Mutational analysis of a minibinder against a Micrococcales phosphoserine phosphatase

Target, a Micrococcales phosphoserine phosphatase (possibly one domain of it): MPDSPPAYDVAVSRLGPVPDTPAAPLVRRPEVLERTRAALAEGPPLLLTDVDSTLIEDEVIELLAAHAGKEDEVRAVTEAAMRGELDFAQSLHARVAVLEGLPVTVIDAVRAAVRVTPGAQELVDAVTAAGGVVGVVSGGFVEVVGPLAQTLRIHHAVANALEVTDGRLTGRVSGEVVDRAVKARVLRELAERHGIPPERTIAVGDGANDLDMLQAAGLGVAFAAKPALADRADVCLPGPRLDDLVELLGLPRAAR

Starting binder, 63 residues: MKKRKPRVRYSPDRGYLYEEIDEDGEPVLEVAFKSFESLEKFVRNFLKEKLSEEEIEELLKQR

Here is the predicted structure of the unmutated complex.
């Protein structure tokens, strides 16, 4: 008898091939892109982006694990999540638990090691010059995300917090988990706060945890993304540069 | 760079918020907590090298 694919590996969700490394931006929904470009002629954008593997080239929790020699433990949790044994919050909590006991100074080393994605500053500056607002919303940690956002002149940052006691990580998250639903809510809240209608909102991400945010935005952009997100985005940017989005949106580049 | 000022407040939609406010009065950083105890523990650790104990106590009274 024919096998049914697993729920998370359903072939029907593949509406066409997504190359591993596309040569150029893939506009999956040209009518949506054209509506966004037209709306941007009427007023400023809101851009909301994920951090890990989007605004930066790294995954912060993997960098923390590597500094601790705990890569195998984090990989085991990641594999359990991929088998559907853990949801996002459970996966985050389990991966953070691996970090228990690490000196908080490891965060300083990871912060110094983070690689900003090429073109990230240019994108932020172009949106800002257009009178827009740039935010980041991350399942990562405020101890890295906060300084990163400040350096890049990003207008708003939402992240998780790591619990610290006596100079060491406790292995627990101490703030609200920033999951799919939170990311979408942040998009709507920032748009309302700044008087930006949904059609002038743009969301950028790379993974399944960004899906609700991309779908809530006027334009959903998958950046160097995993197929689960790329197959659902309005536009796919292959990377490595984030400022390819500036051209796609028709925004002038900021003067330097 | 720009100075950022910490703020603590309550939001019915988000719970207890730790925020940092820029020189223009805009919140530029936000972390949400479901309980005041979680917020307090975070603030005391996160700001202990940046604020005096008196300043931390004053911040925590703003909720």
């Amino acid at each position: 008898m024919p096998d049914s694919p697993p729920a998370y590996d359903v072939a029907v969700s593949r509406l066409g091939p997504v190359p591993d490394t596309p040569a150029a931006p893939l506009v999956r929904r040209p009518e949506v892109l054209e509506r966004t470009r037209a709306a941007l002629a009427e007023g400023p954008p809101l851009l909301l982006t994920d951090v890990d593997s989007t605004l930066i080239e790294d995954e912060v929790i993997e960098l923390l694990a590597a500094h601790a020699g705990k890569e195998d433990e984090v990989r085991a949790v990641t594999e359990a999540a991929m088998r559907g044994e853990l949801d996002f919050a459970q996966s985050l909590h389990a991966r953070v638990a691996v970090l228990e006991g690490l000196p908080v100074t490891v965060i300083d080393a990871v912060r110094a090691a983070v690689r900003v994605t090429p073109g990230a500053q240019e994108l932020v500056d172009a949106v800002t010059a257009a009178g827009g607002v740039v935010g980041v919303v991350s399942g990562g940690f405020v101890e890295v995300v906060g300084p990163l956002a400040q350096t890049l002149r990003i207008h708003h940052a939402v992240a998780n917090a790591l619990e610290v006691t006596d100079g060491r990580l406790t292995g627990r998250v101490s703030g609200e988990v920033v999951d799919r639903a939170v990311k979408a809510r942040v998009l709507r809240e920032l748009a309302e706060r700044h008087g930006i209608p949904p059609e002038r909102t743009i969301a950028v991400g790379d993974g399944a945890n960004d899906l609700d945010m991309l779908q809530a935005a006027g334009l959903g952009v998958a950046f160097a993304a995993k197929p689960a997100l790329a197959d659902r985005a309005d536009v796919c940017l292959p990377g490595p540069r984030l400022d390819d989005l500036v051209e796609l949106l028709g925004l002038p580049r900021a003067a330097r | 760079m720009k100075k950022r000022k910490p703020r603590v407040r309550y939001s019915p939609d988000r719970g207890y918020l730790y925020e940092e406010i820029d020189e223009d009065g805009e919140p530029v950083l936000e972390v949400a907590f479901k309980s005041f105890e979680s917020l307090e523990k975070f603030v005391r650790n996160f700001l202990k090298e940046k604020l005096s104990e008196e300043e931390i106590e004053e911040l925590l009274k703003q909720r």

The site centred on a target strand, H156 to A159, and its neighbouring helices and loops. The binder's third strand paired with it through backbone hydrogen bonds, while the binder's first helix lay against target V142, E143 and the loop from A161 to T165. All structures and binding effects described here were computed, and none is an experimental finding. Each trial mutated the incumbent, the best design up to that point.

Trial 1 combined P27H and K41Y, which together were predicted to reduce affinity greatly. Binder P27, in the loop before the third strand, had made a backbone hydrogen bond with target H156. Binder K41, in the first helix, had formed a salt bridge with target E163 and a hydrogen bond with T165. The variant could not be placed reliably. Losing the lysine's charge or the proline's rigidity may have contributed, but the two were not separated.

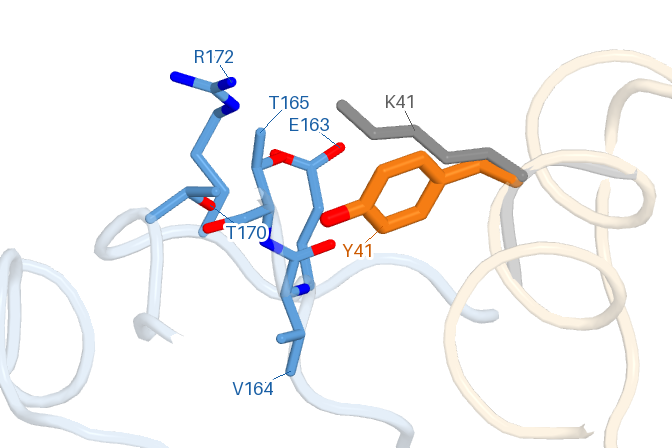
K41Y overlaid on the earlier pose near target E163, V164 and T165, with the old side chain gray, the new one orange and target residues blue. Each close-up shows one of several predicted models, with close polar atoms joined by dashes; only those that persist from model to model count as bonds in the text.

Trial 2, V28L, retained roughly the incumbent's predicted affinity and was not adopted. This third-strand position lost its packing against target H155 but kept its backbone hydrogen bond to A157, suggesting that the side-chain contact mattered little.

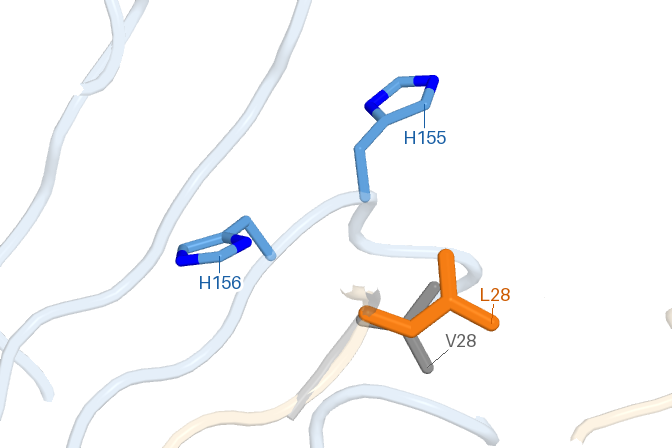
V28L beside target H155 and H156.

In the F33D variant of trial 3, the modelled interaction was weakened. Binder F33, in the third strand, had rested on target S174 and G175, and no dependable pose emerged with aspartate. Glycine leaves the backbone exposed to a flat ring, and a small charged group probably covered that surface poorly.

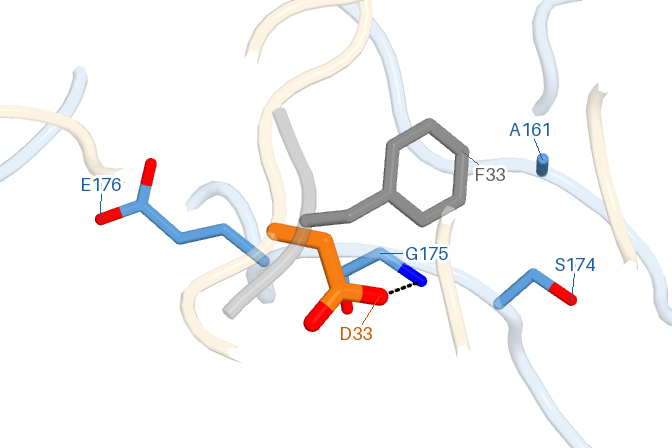
F33D near target A161, S174, G175 and E176.

Following V28A and A32F in trial 4, the binder was predicted to bind more strongly and became the incumbent. Both third-strand positions kept their backbone hydrogen bonds, to target A157 and E176 respectively. A28 gave up contact with target H155, while F32 reached target V158 and V182, where alanine had touched only E176. Elsewhere, binder M1 met target Q150, R14 lost its salt bridge to target E176, and E30 left target V158. The added hydrophobic packing by F32 was a plausible source of the gain, although neither mutation was tested alone.

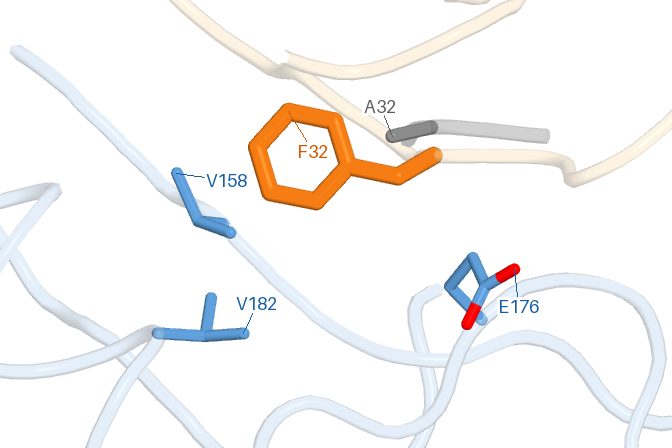
A32F with target V158, E176 and V182.

Trial 5, S38A, was predicted to enhance affinity and was carried forward. Both serine and alanine at this first-helix position only grazed target S174, so direct contact did not explain the result. Alanine favors helices and may have steadied the fold. Binder V31 also gained packing against target N160.

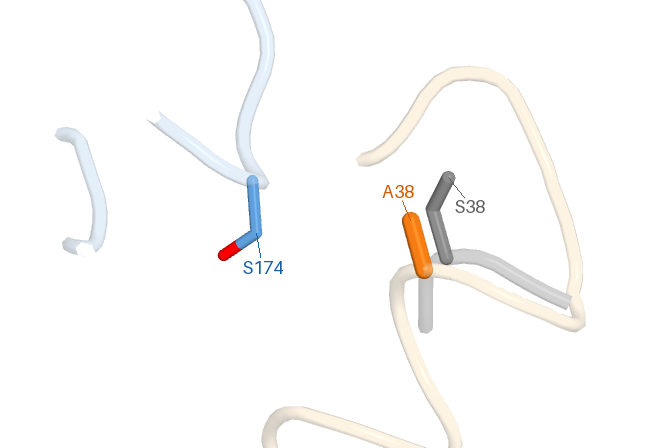
S38A beside target S174.

Trial 6 paired L29F with E30Y, and predicted affinity fell far below the incumbent's. In the third strand, L29 had nestled against target V142 and A157, while E30 had made backbone hydrogen bonds to target A157 and A159 and a salt bridge to R193. The variant had no reliable placement. An added ring may have crowded the paired strands, but this trial could not identify which.

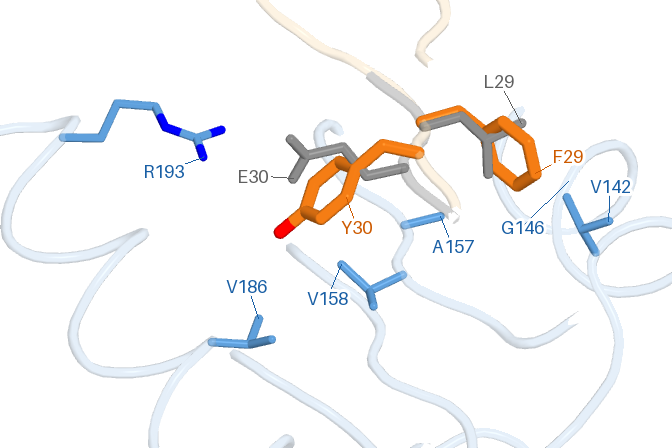
L29F and E30Y overlaid on the earlier pose near target V142, A157, V158 and R193.

In the I21L variant of trial 7, the computed interaction was weakened. Neither residue at this second-strand position touched the target consistently, so the contacts offered no explanation. Isoleucine, which branches close to the backbone, may have supported the binder's sheet better.

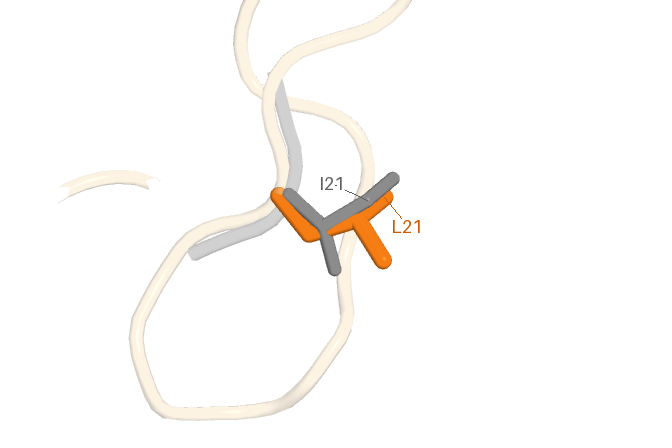
I21L, with no target residue near enough to be drawn.

Following E30D in trial 8, the binder was expected to bind far more weakly. Aspartate kept the backbone bonds to target A157 and A159 but exchanged the R193 salt bridge for a hydrogen bond to H156. It is also a poor strand former and holds its charge close to the backbone, which may have been costly where the two strands met.

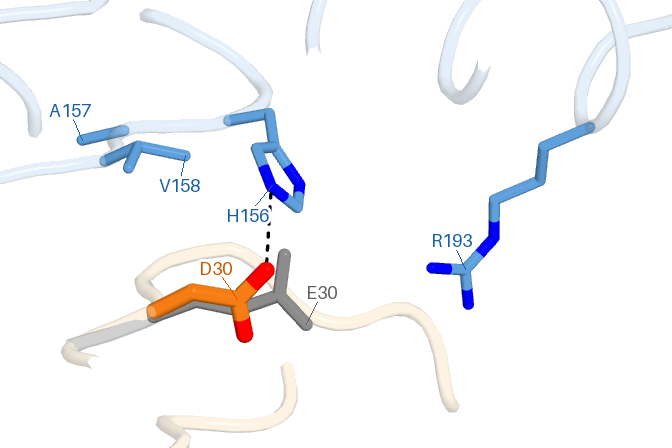
E30D with target H156, A157, V158 and R193.

Trial 9 introduced F42H and N45L in the first helix, a pair predicted to reduce affinity sharply. F42 had packed against target V142 and A161, whereas histidine only brushed these and E143. L45 kept the asparagine's contact with target V164 and added V104. Binder M1 and V31 lost their packing against target Q150 and N160, and binder E30 lost its backbone bond to target A159. A smaller, more polar ring on a hydrophobic patch may have loosened the interface, though L45 could have contributed.

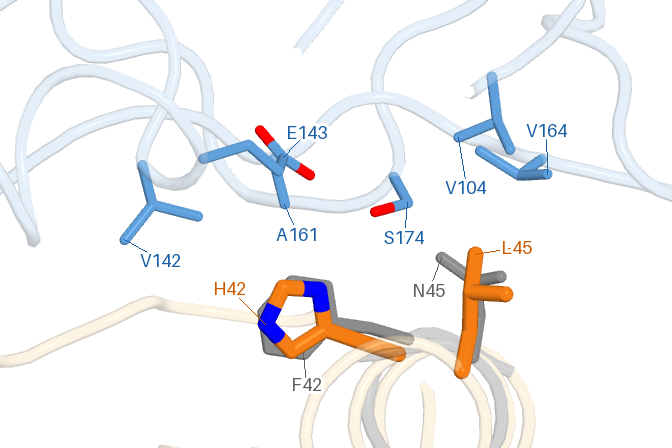
F42H and N45L near target V104, V142, A161 and V164.

Trial 10, F33I with F46V, left predicted affinity greatly diminished. Binder F33 had covered target S174 and G175, and F46, in the first helix, had lain against target V142 and E143. No trustworthy pose was obtained. The smaller side chains probably could not span the same surfaces, but their shares of the loss were unknown.

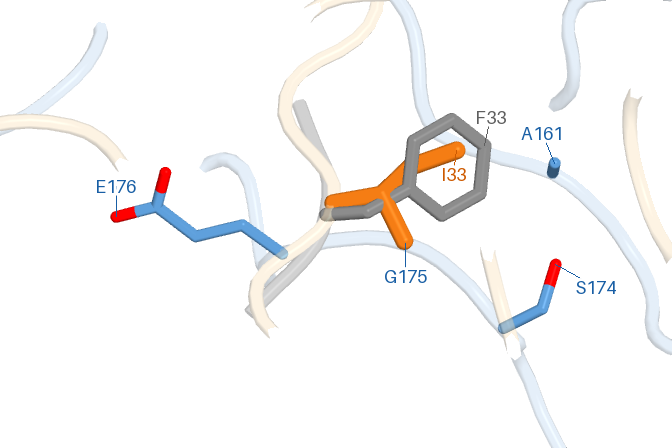
F33I overlaid on the earlier pose near target A161, S174, G175 and E176.

In trial 11, with A28F and E30Y, the modelled interaction was about preserved, and the incumbent stayed. Backbone pairing held at both positions, and F28 added packing against target A149, Q150 and H155. Y30 replaced the glutamate's salt bridge with hydrogen bonds to target H156 and R193 and packing against H156 and V158. However, binder M1 left target Q150, and binder K41 approached the similarly charged target R172. The new contacts thus brought no net benefit. The result implicated L29F in trial 6, unless F28 had masked a cost of Y30.

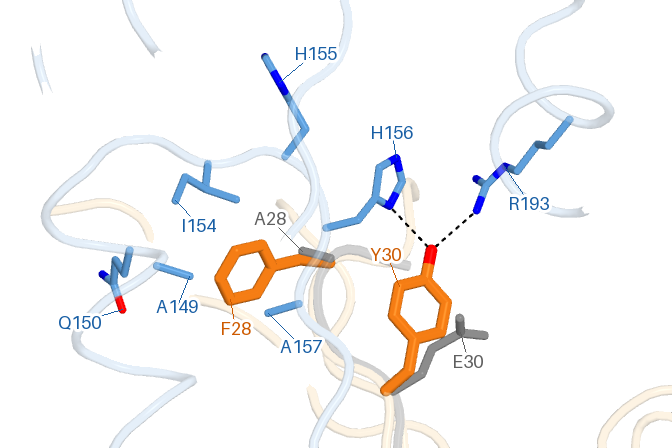
A28F and E30Y near target A149, Q150, H155, H156 and R193.

Following E30I and F46Y in trial 12, the binder was predicted to bind more strongly, and both mutations were kept. I30 maintained the backbone bonds to target A157 and A159 and packed against V158. Target R193, having lost its partner at position 30, formed a salt bridge with binder loop residue E26. Y46 stayed against target E143 but no longer packed against V142. Isoleucine plausibly suited both the strand and its hydrophobic neighbour, although the gain could be assigned only to the pair.

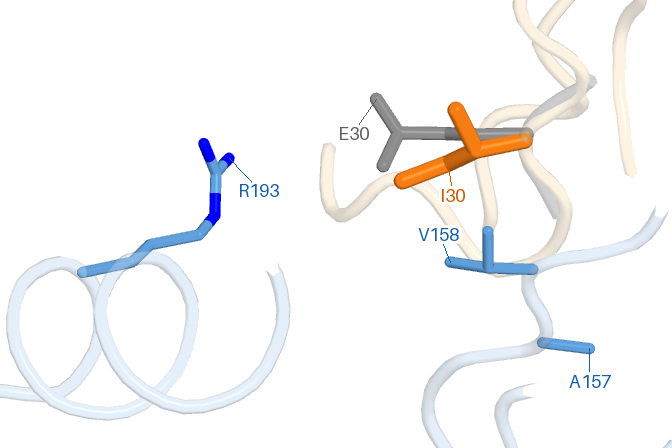
E30I with target A157, V158 and R193.

Trial 13, R14I, was predicted to be strongly affinity-reducing. In the incumbent, this second-strand arginine lay against target R185 and E189 and formed a salt bridge with the latter. Isoleucine scarcely reached either. Binder F32 gained contact with target V182, while V31 lost target N160. Losing the salt bridge and packing apparently outweighed any relief of repulsion from R185.

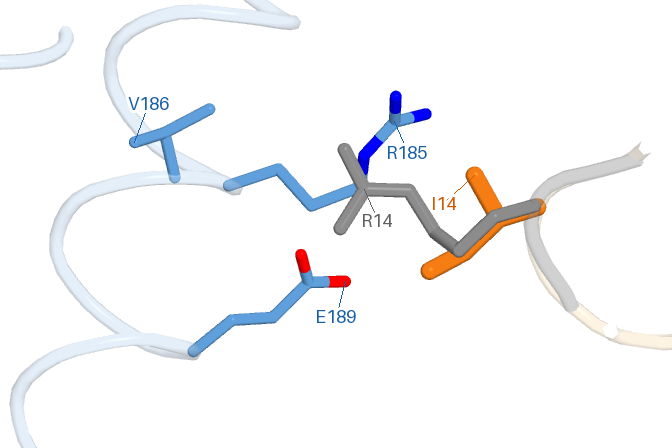
R14I facing target R185, V186 and E189.

Trial 14, R14K, retained about the same predicted affinity and was not adopted. Lysine lost the arginine's packing against target R185 and E189 but kept the E189 salt bridge. Set beside R14I, this suggested that a positive charge with sufficient reach was the important feature.

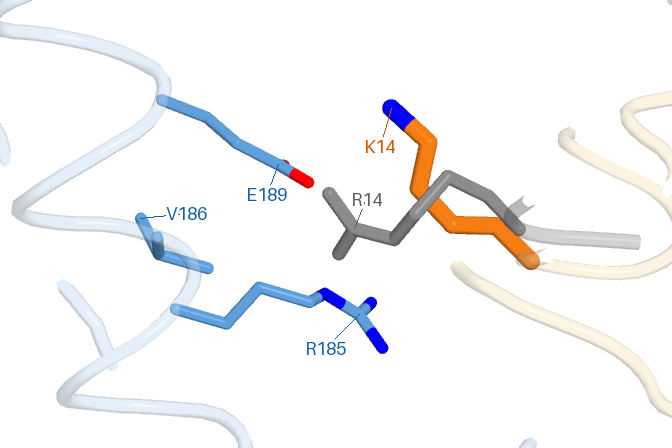
R14K facing target R185, V186 and E189.

In trial 15, with F32Q and F33L, the computed interaction was greatly weakened. Q32 kept the backbone bond and packing with target E176 but lost V158. L33 kept target S174 but lost G175, and the binder shifted on the target. The adjacent rings probably helped anchor this end of the strand, though their contributions were not separated.

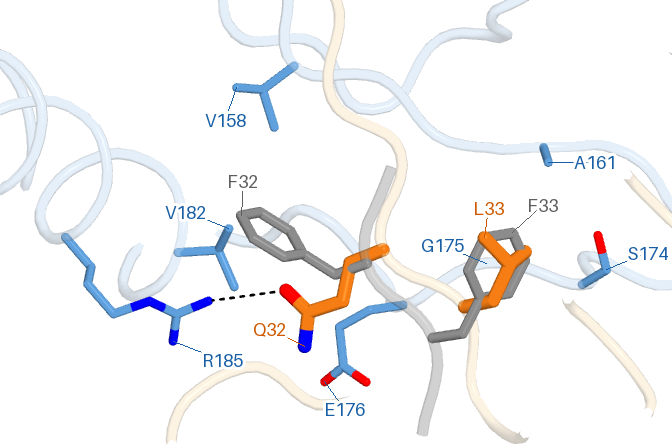
F32Q and F33L near target V158, S174, G175 and E176.

The best design was that of trial 12, carrying V28A, E30I, A32F, S38A and F46Y. It was predicted to bind far better than the starting binder, and its interface was modelled with confidence.

Final binder: MKKRKPRVRYSPDRGYLYEEIDEDGEPALIVFFKSFEALEKFVRNYLKEKLSEEEIEELLKQR

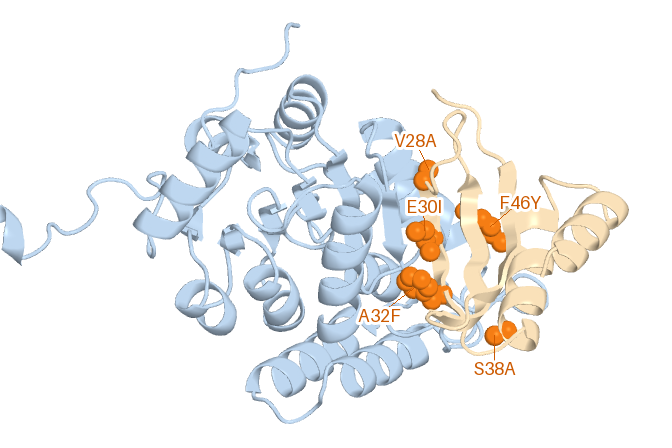
The final complex, with the target pale blue, the binder pale orange and side chains that differ from the start as orange spheres.

Overall, the predictions favored a binder strand paired with target A157, A159 and E176, carrying leucine at 29 against target V142, isoleucine at 30 and phenylalanine at 32 against target V158, and phenylalanine at 33 over target S174 and G175. In the binder's helix, they favored alanine at 38 and, on the evidence of paired mutations, phenylalanine at 42 and an aromatic ring at 46. A long, positively charged side chain was preferred at binder position 14, opposite target E189, and possibly at 41, opposite target E163. Binder position 28 tolerated small and large hydrophobic residues. The predictions disfavored aspartate at binder position 30 or 33, isoleucine at 14, leucine at 21, probably a ring at 29, and combinations that replaced the interface phenylalanines with smaller side chains.